Q: The target is a BLUF domain-containing protein from Planctomycetia, and the binder is a nanobody, with each chain numbered sequentially from its first residue.

Target sequence: MYQRILYTSRATNQISLRNVYDIIHTAHSHNNTLGITGALLFMDGYFIQMLEGLPIAVQTRFARIQRDRRHYDINVRIDEQTTSLAFPLEFMALRAGAEIDPDVLREHRYEPGLPADRYDGEQIKSFMMSCFAEPVLA

Starting nanobody: QVKLEESGGGLVQAGGSLRLSCAASGRTLSINEMGWFRQTPGKERELVAAISMFEGRTHYADSVKGRFTISRDNAKSTVYLQMNSLKPEDTAVYYCAAKDILTGETYWGPGTQVTVSS

This is the structural model for those sequences.
């Protein structure tokens, strides 16, 4: 039984795509050690992240994420138990807005920040999975 | 600016094997995925295999799954395509491609011919 947390947050104004890349590159080995899988989107100044793994590991990692001063307005959109993983082979896949297929954005009626009054957690999960459905080269 | 250099193409009999190499040079730190496409005359390029330079996750076209293996050497900024159990329908020009996460641009190699004779 795994836990899945999906959250959105707003990056501080000092964050660039290079900074995000460096953060995820550093975190990759840590997630590998803890058995945490997932994906991160960085789009329009927002983070959208899914974390999956054993409950203790996910809760420990999310507590650190919540204290990270490089983002704010953290909004948990999914917090659930699951027997299947959405990103089973990814210790933290990463895509930025420039890498997202415009058809996926249109199909999901994407709005920056995925406002909670317009999107429920399952809609955001579906959007994320579509963003990563094909390799970026496809 | 990223430059891709392919090698390893050639003529091989059906059932044989070839190993393609693609070395990336230049500003390669932001290349997050590399892969191989192929193209036959009169058809669109198709993605054959891709590998994440960061996580190592691989993707294969259904037509090559189980026969081709993509791998990487990050120290050399190089990817390899091991092609086993080759069939005449694998005959094509094979192109290396690389995707830059910072700009979203795709870089292409000049292509290498693979010919599989029956």
């Amino acid at each position: 039984m795994y836990q899945r947390i999906l959250y959105t947050s707003r990056a501080t104004n000092q964050i660039s795509l290079r900074n995000v890349y460096d953060i995820i590159h550093t975190a990759h080995s840590h997630n590998n050690t803890l058995g945490i899988t997932g994906a991160l989107l960085f789009m329009d100044g927002y983070f959208i992240q899914m974390l999956e793994g054993l409950p203790i590991a996910v809760q420990t990692r999310f507590a650190r994420i919540q204290r990270d001063r490089r983002h704010y307005d953290i909004n948990v959109r999914i917090d659930e138990q699951t027997t299947s993983l959405a990103f089973p082979l990814e210790f933290m896949a990463l895509r930025a807005g420039a890498e997202i297929d415009p058809d996926v954005l249109r199909e999901h009626r994407y709005e920056p920040g995925l406002p909670a009054d317009r999107y429920d957690g399952e809609q955001i999960k579906s959007f994320m999975m579509s963003c990563f459905a094909e390799p970026v080269l496809a | 600016q990223v430059k891709l250099e392919e090698s390893g193409g050639g003529l091989v009999q059906a059932g044989g094997s070839l190993r393609l190499s693609c070395a990336a040079s230049g500003r390669t730190l932001s290349i997050n995925e590399m892969g191989w496409f192929r193209q036959t005359p009169g058809k669109e390029r198709e993605l054959v295999a891709a590998i994440s330079m960061f996580e190592g996750r691989t993707h294969y076209a259904d037509s090559v799954k189980g026969r081709f293996t993509i791998s990487r050497d990050n120290a050399k900024s190089t990817v390899y395509l091991q092609m086993n159990s080759l069939k005449p329908e694998d005959t094509a020009v094979y192109y290396c491609a690389a995707k830059d996460i910072l700009t979203g641009e795709t870089y292409w190699g000049p292509g290498t011919q693979v010919t599989v004779s029956s």

Every structure and binding outcome here is computed; no laboratory measurement of affinity supports any of them. The first step replaces a charged residue in CDR1. Does the E33M variant enhance binding of the nanobody to the target?

A: No, it is predicted to reduce binding, and by a large margin, so E33 stays in the parent. In the parent, the binder's E33 lies against P135, V136 and L137 near the target's C-terminus, and its side chain hydrogen-bonds to the backbone of V136 and L137. With M33, the modelling gives no placement of the nanobody that can be trusted, so there are no new contacts to compare. A likely factor is that methionine, though similar in length, has no carboxylate to make those hydrogen bonds.

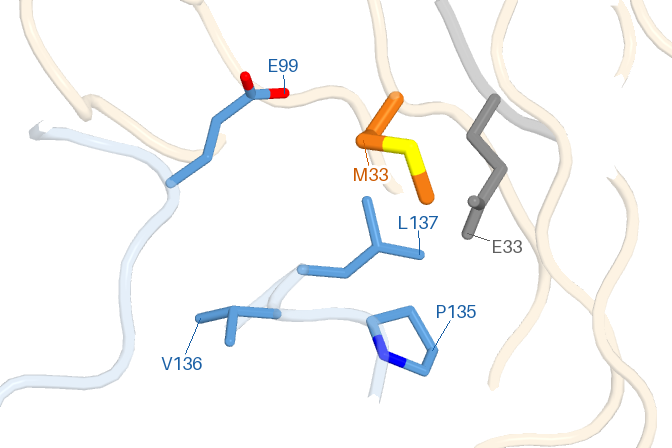
Close-up of E33M, with the old side chain in gray, the new one in orange and target residues E99, P135, V136 and L137 in blue. Dashes in these pictures mark polar contacts in a single prediction; some don't hold up in repeat predictions, and the text doesn't count them.

Q: Next is CDR3, with E33 kept. Could you say whether I101F is a favourable change for binding the target?

A: Favourable, by the predictions, and F101 joins the parent. The binder's I101 touches the target's Y21, L94 and E99. F101 keeps all three and also reaches L17, R95 and A96. The probable reason is size: the larger, flat, nonpolar ring covers more of this mostly greasy patch than isoleucine can.

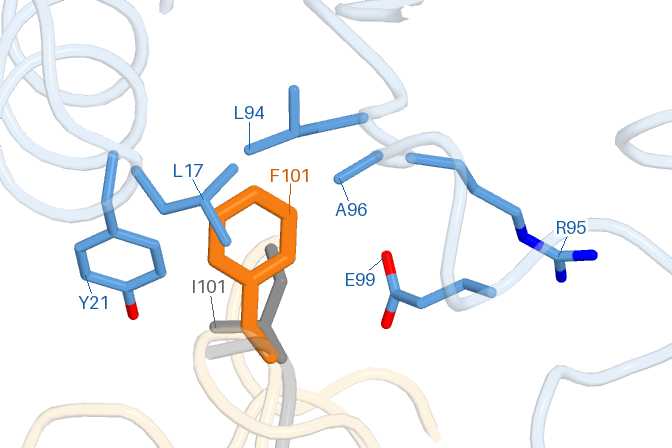
Close-up of I101F beside target residues L17, Y21, L94, R95, A96 and E99.

Q: Back to position 33, this time with a much smaller side chain. Say whether E33A raises binding.

A: It doesn't; predicted binding drops sharply, and the parent keeps E33. Once again the model finds no dependable placement, so the contacts of A33 can't be read. What can be said is that alanine is too short and too nonpolar to replace glutamate's side-chain hydrogen bonds to the backbone of the target's V136 and L137. Methionine keeps the length and alanine doesn't, yet both fare badly, which suggests that the carboxylate matters here.

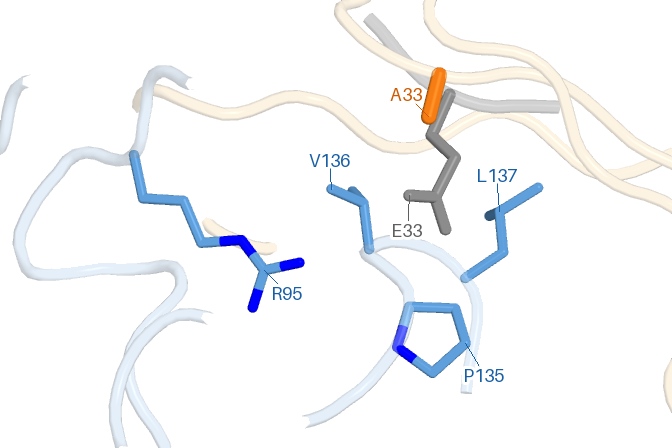
Close-up of E33A beside target residues R95, P135, V136 and L137.

Q: The next step adds a single hydroxyl to the CDR3 phenylalanine. F101Y: keep or toss, binding-wise?

A: Toss; predicted binding worsens, though not as drastically as with the changes at E33. The parent's F101 lies against L17, Y21, L94, R95, A96 and E99 of the target. Y101 holds on to only L17 and Y21. Tyrosine is still aromatic, so the ring alone isn't enough; the added polar group probably sits poorly in a largely nonpolar patch. F101 remains.

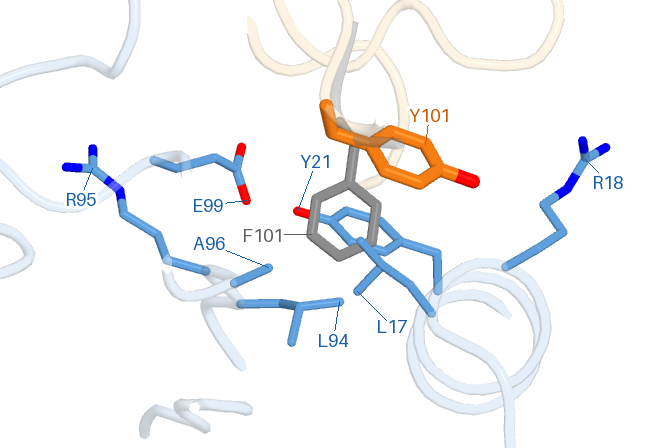
Close-up of F101Y beside target residues L17, R18, Y21, L94, R95, A96 and E99.

Q: Now a charge reversal in CDR2. Does R57E enhance binding to the target?

A: No, it is predicted to reduce binding, and R57 stays. In the parent, the binder's R57 forms a salt bridge with the target's E90. E57 puts a negative charge near that same negative residue, so repulsion is the likely problem. There is some compensation nearby: the binder's F54 picks up M92, and the E55 side chain hydrogen-bonds to the backbone of F91 and M92. But F101 loses its contact with L94, and the overall prediction is still worse.

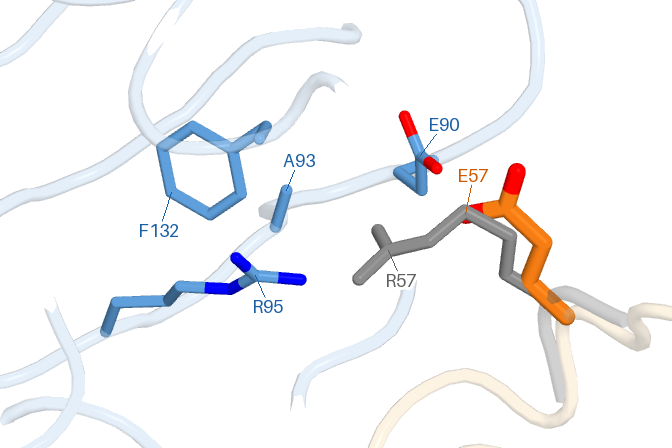
Close-up of R57E beside target residues E90, A93, R95 and F132.

Q: Position 102, next door to F101, is leucine in the parent. Could you say whether L102I is favourable?

A: Yes, favourable in the predictions, and I102 is carried forward. The binder's L102 rests on the target's L17 and R18; I102 rests on R18 and Y21 instead. The neighbouring CDR2 residue F54 also gains contact with Y21. Leucine and isoleucine are equally greasy and the same size, so the difference presumably lies in shape, with the side chain now branching closer to the backbone.

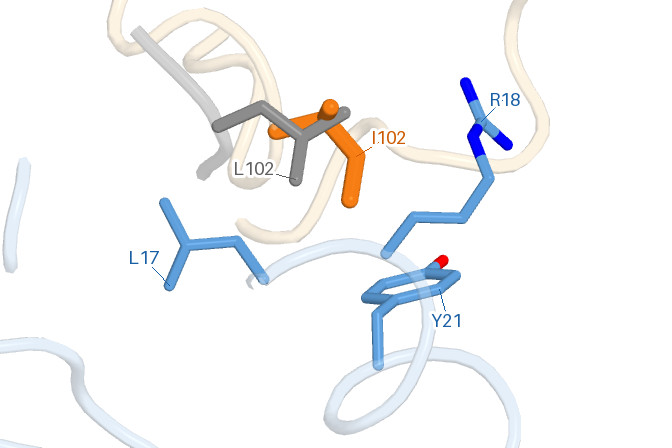
Close-up of L102I beside target residues L17, R18 and Y21.

Q: The next step makes three substitutions at once, one in CDR1 and two in CDR3. Say whether I31F + K99R + I102V raises binding.

A: It does, by a large predicted margin, and all three enter the parent. F31 makes a backbone hydrogen bond to the target's Y21, where I31 had hardly any contact. R99 still lies against V136, as K99 did, and keeps the positive charge. V102 touches only R18, giving up Y21.

Much of the change appears at residues that weren't substituted. The backbone of T28 and the side chain of S30 now hydrogen-bond to the target's R18, and E33 gains a salt bridge with R95. L29, meanwhile, loses its backbone hydrogen bond to Y21, and E55 moves away from E90, a residue of like charge. Because the three substitutions arrive together, none can be given the credit on its own.

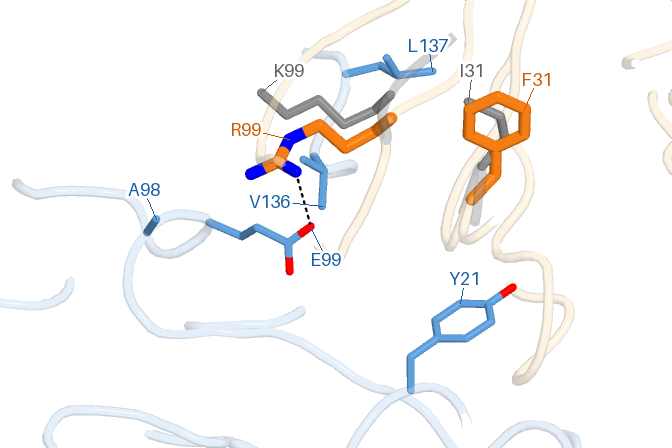
Close-up of I31F and K99R beside target residues Y21, A98, E99, V136 and L137.

Q: One of those three positions comes up again. R99N: keep or toss?

A: Toss; binding is predicted to worsen greatly. N99 still touches the target's V136 and even gains a hydrogen bond to the target's own E99. Elsewhere, though, the binder's E33 loses its salt bridge with R95, F54 loses H28, and E55 is again close to E90. The binder's R57 regains a salt bridge with E90, which evidently doesn't make up the difference. Asparagine is shorter and uncharged, so a long, positive side chain probably suits this spot better. The parent keeps R99.

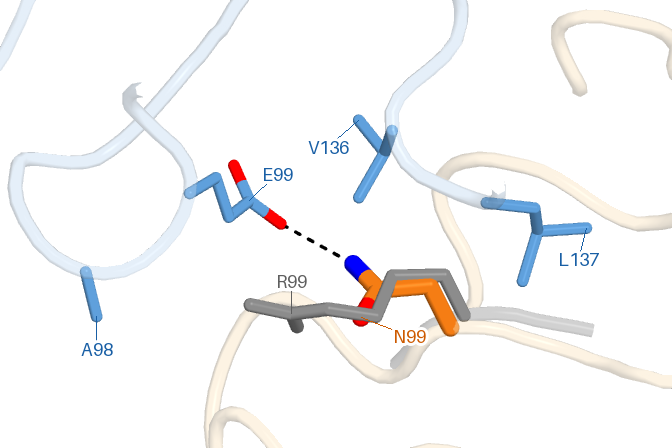
Close-up of R99N beside target residues A98, E99, V136 and L137.

Q: Phenylalanine helps at 101, so what about its neighbour? Does V102F enhance binding?

A: No, it is predicted to reduce binding severely, and V102 stays. Counted by its own contacts, F102 looks better, since it touches L17, R18 and Y21 where V102 touches only R18. The cost shows up in CDR1: T28 and S30 lose their hydrogen bonds to R18, and F31 loses its backbone hydrogen bond to Y21. A plausible reading is that the bulky ring pushes the neighbouring loop out of place.

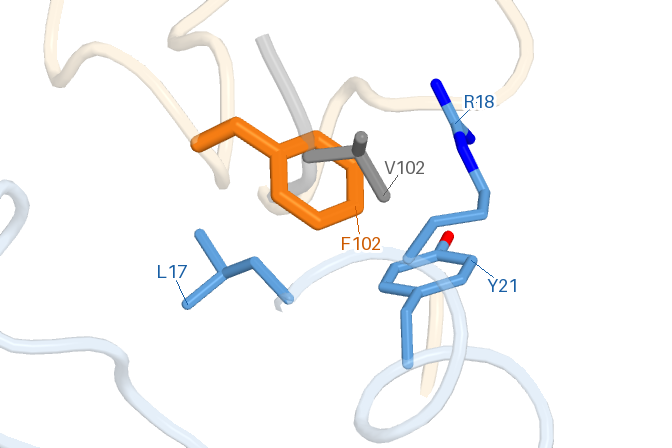
Close-up of V102F beside target residues L17, R18 and Y21.

Q: Position 101 again, now with a flexible side chain that is nonpolar but not aromatic. Could you say whether F101M is a favourable change?

A: Unfavourable, and strongly so by prediction; F101 stays. M101 keeps L17, Y21 and L94 and touches E99, but loses V20, R95 and A96. The CDR1 hydrogen bonds to R18 disappear, as does the salt bridge between the binder's E33 and the target's R95. Methionine is greasy enough, so what it probably lacks is the broad, rigid face of the ring.

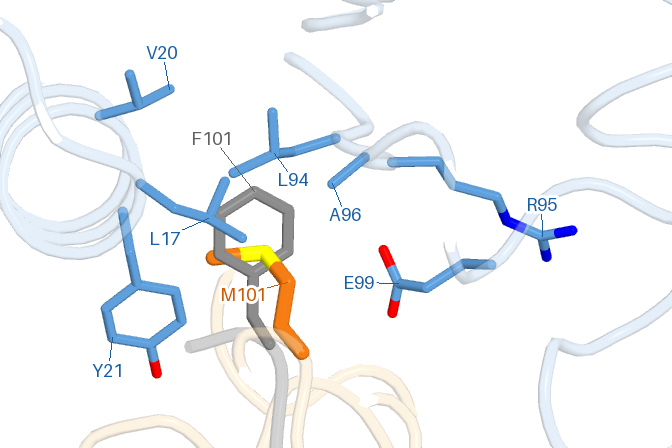
Close-up of F101M beside target residues L17, V20, Y21, L94, R95, A96 and E99.

Q: CDR2 has a phenylalanine of its own. Say whether F54Y raises binding.

A: It doesn't; predicted binding falls a long way. The parent's F54 nestles among Y21, I24, H25, H28 and L94 of the target. Y54 touches only L94, plus a backbone hydrogen bond to H28. The salt bridge from the binder's E33 to R95 is lost too, while R57 regains one with E90. As at position 101, the extra hydroxyl seems poorly suited to a nonpolar contact. F54 remains.

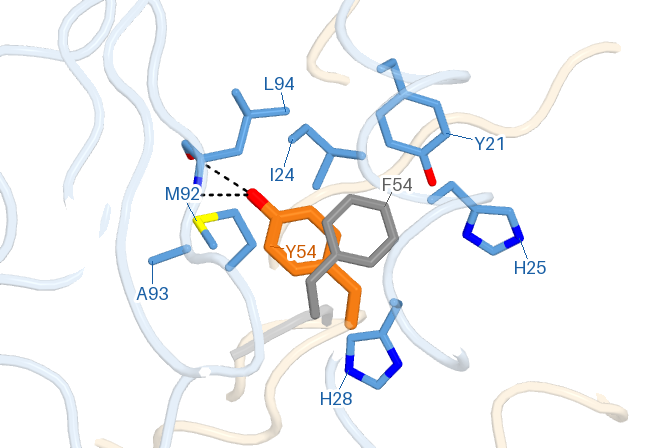
Close-up of F54Y beside target residues Y21, I24, H25, H28, M92, A93 and L94.

Q: Now the start of CDR1. T28N: keep or toss?

A: Either; predicted binding is about the same, and the parent keeps T28. Residue 28 meets the target's R18 through its backbone, and N28 makes the same hydrogen bond. Since the side chain isn't what makes this contact, it is reasonable that swapping one small polar group for another changes little.

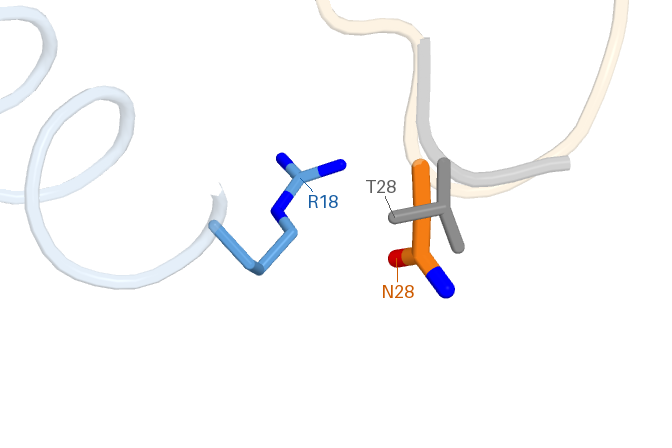
Close-up of T28N beside target residue R18.

Q: Two residues along, does S30T enhance binding?

A: No, predicted binding is essentially unaltered, so S30 stays. The parent's S30 hydrogen-bonds to the target's R18 and touches Y21. T30 keeps Y21 but loses the hydrogen bond, and T28's backbone bond to R18 goes as well. That the prediction hardly moves suggests these two bonds add little by themselves.

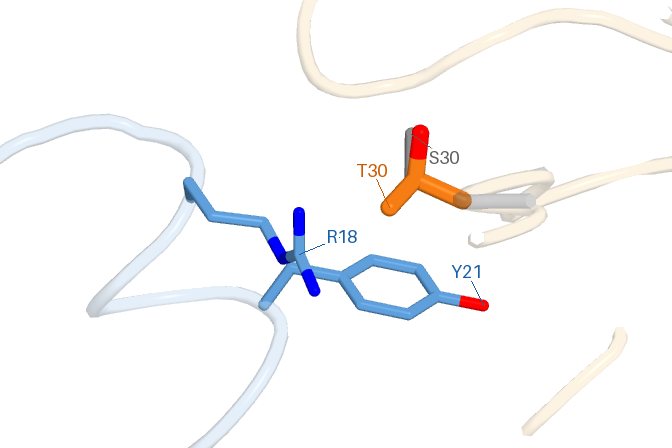
Close-up of S30T beside target residues R18 and Y21.

Q: Between them sits L29. Could you say whether L29I is favourable?

A: Neutral, neither favourable nor harmful by prediction, and L29 is retained. Both side chains sit at the margin, with only slight contact to the target's R18 and Y21. Exchanging one greasy residue for another of equal size there would be expected to matter little.

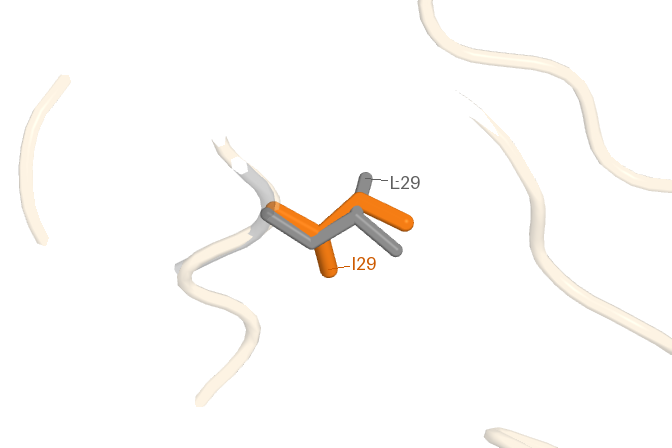
Close-up of L29I, where no target residue is close enough to be drawn.

Q: Position 54 returns, with a negative charge in place of the ring. Say whether F54E raises binding.

A: It doesn't; it is predicted to lower it greatly. E54 gains a hydrogen bond to the target's H25 and still touches H25 and H28, but loses Y21, I24 and L94. The binder's F31 and E33 also lose their bonds to Y21 and R95. One new polar bond probably can't repay the lost nonpolar contact. F54 stays.

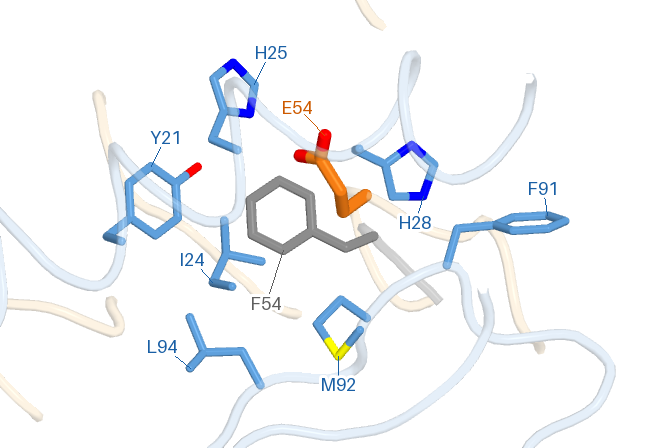
Close-up of F54E beside target residues Y21, I24, H25, H28, F91, M92 and L94.

Q: G35 has no side chain and scarcely meets the target. G35H: keep or toss?

A: Toss; predicted binding worsens. H35 itself gains contact, touching L137 and hydrogen-bonding to its backbone. But the binder's E33 loses its own hydrogen bond to that backbone and its contact with P135, and N32 loses its hydrogen bond to the target's E99. The larger side chain seems to intrude on an arrangement that already works.

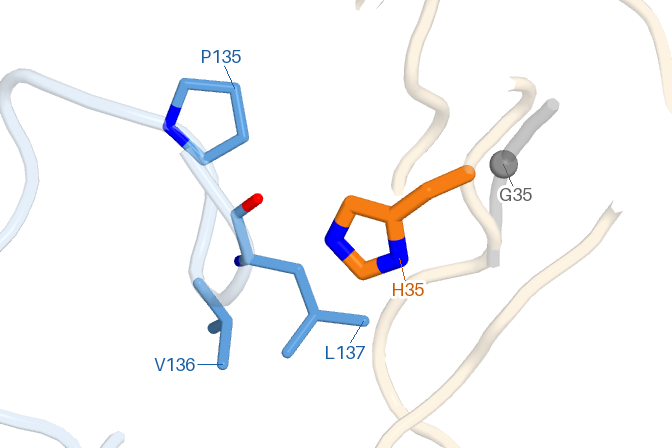
Close-up of G35H beside target residues P135, V136 and L137.

Q: Which sequence does that leave as the best?

A: The parent carrying I31F, K99R, I101F and L102V, predicted to bind far better than the starting nanobody.

Best design: QVKLEESGGGLVQAGGSLRLSCAASGRTLSFNEMGWFRQTPGKERELVAAISMFEGRTHYADSVKGRFTISRDNAKSTVYLQMNSLKPEDTAVYYCAARDFVTGETYWGPGTQVTVSS

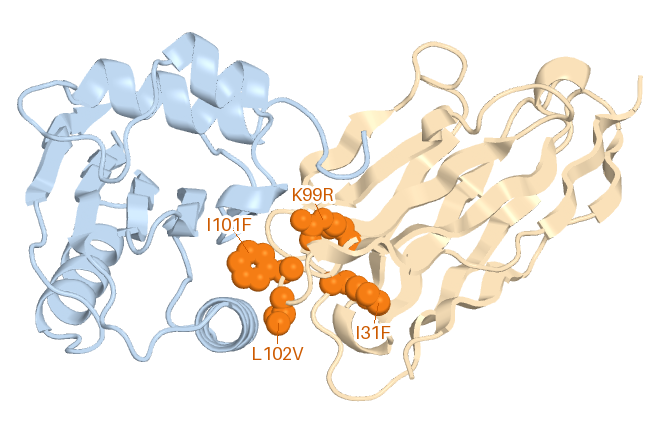
The whole final complex, with the target in pale blue, the binder in pale orange and the side chains that differ from the start as orange spheres.

Q: So what does this target want from a binder?

A: The predictions favor two phenylalanines at the centre. F101 covers L17, V20, Y21, L94, R95 and A96, and F54 sits among Y21, I24, H25, H28 and L94. Both positions want a nonpolar aromatic ring: tyrosine does worse at each, as do methionine at 101 and glutamate at 54.

Position 33 calls for glutamate, which bonds to the backbone of V136 and L137 and, in the final design, to R95. Alanine and methionine both fail there. Position 35 is best left as glycine, at least compared with histidine.

Position 102 prefers a compact, branched side chain. Isoleucine improves on leucine and phenylalanine is much worse, while valine's own share is uncertain because it arrives with two other changes. The same caution applies to F31 and to R99 over lysine, though asparagine is clearly disfavored at 99.

Near E90, avoid adding negative charge, as R57E shows. A salt bridge to E90 is no guarantee, however, since several weaker variants have one. The outer part of CDR1, positions 28 to 30, tolerates the conservative swaps tried.

The broader lesson is to judge a substitution by the whole interface. V102F and G35H both gain contacts of their own, and both are predicted to bind worse as their neighbours lose theirs.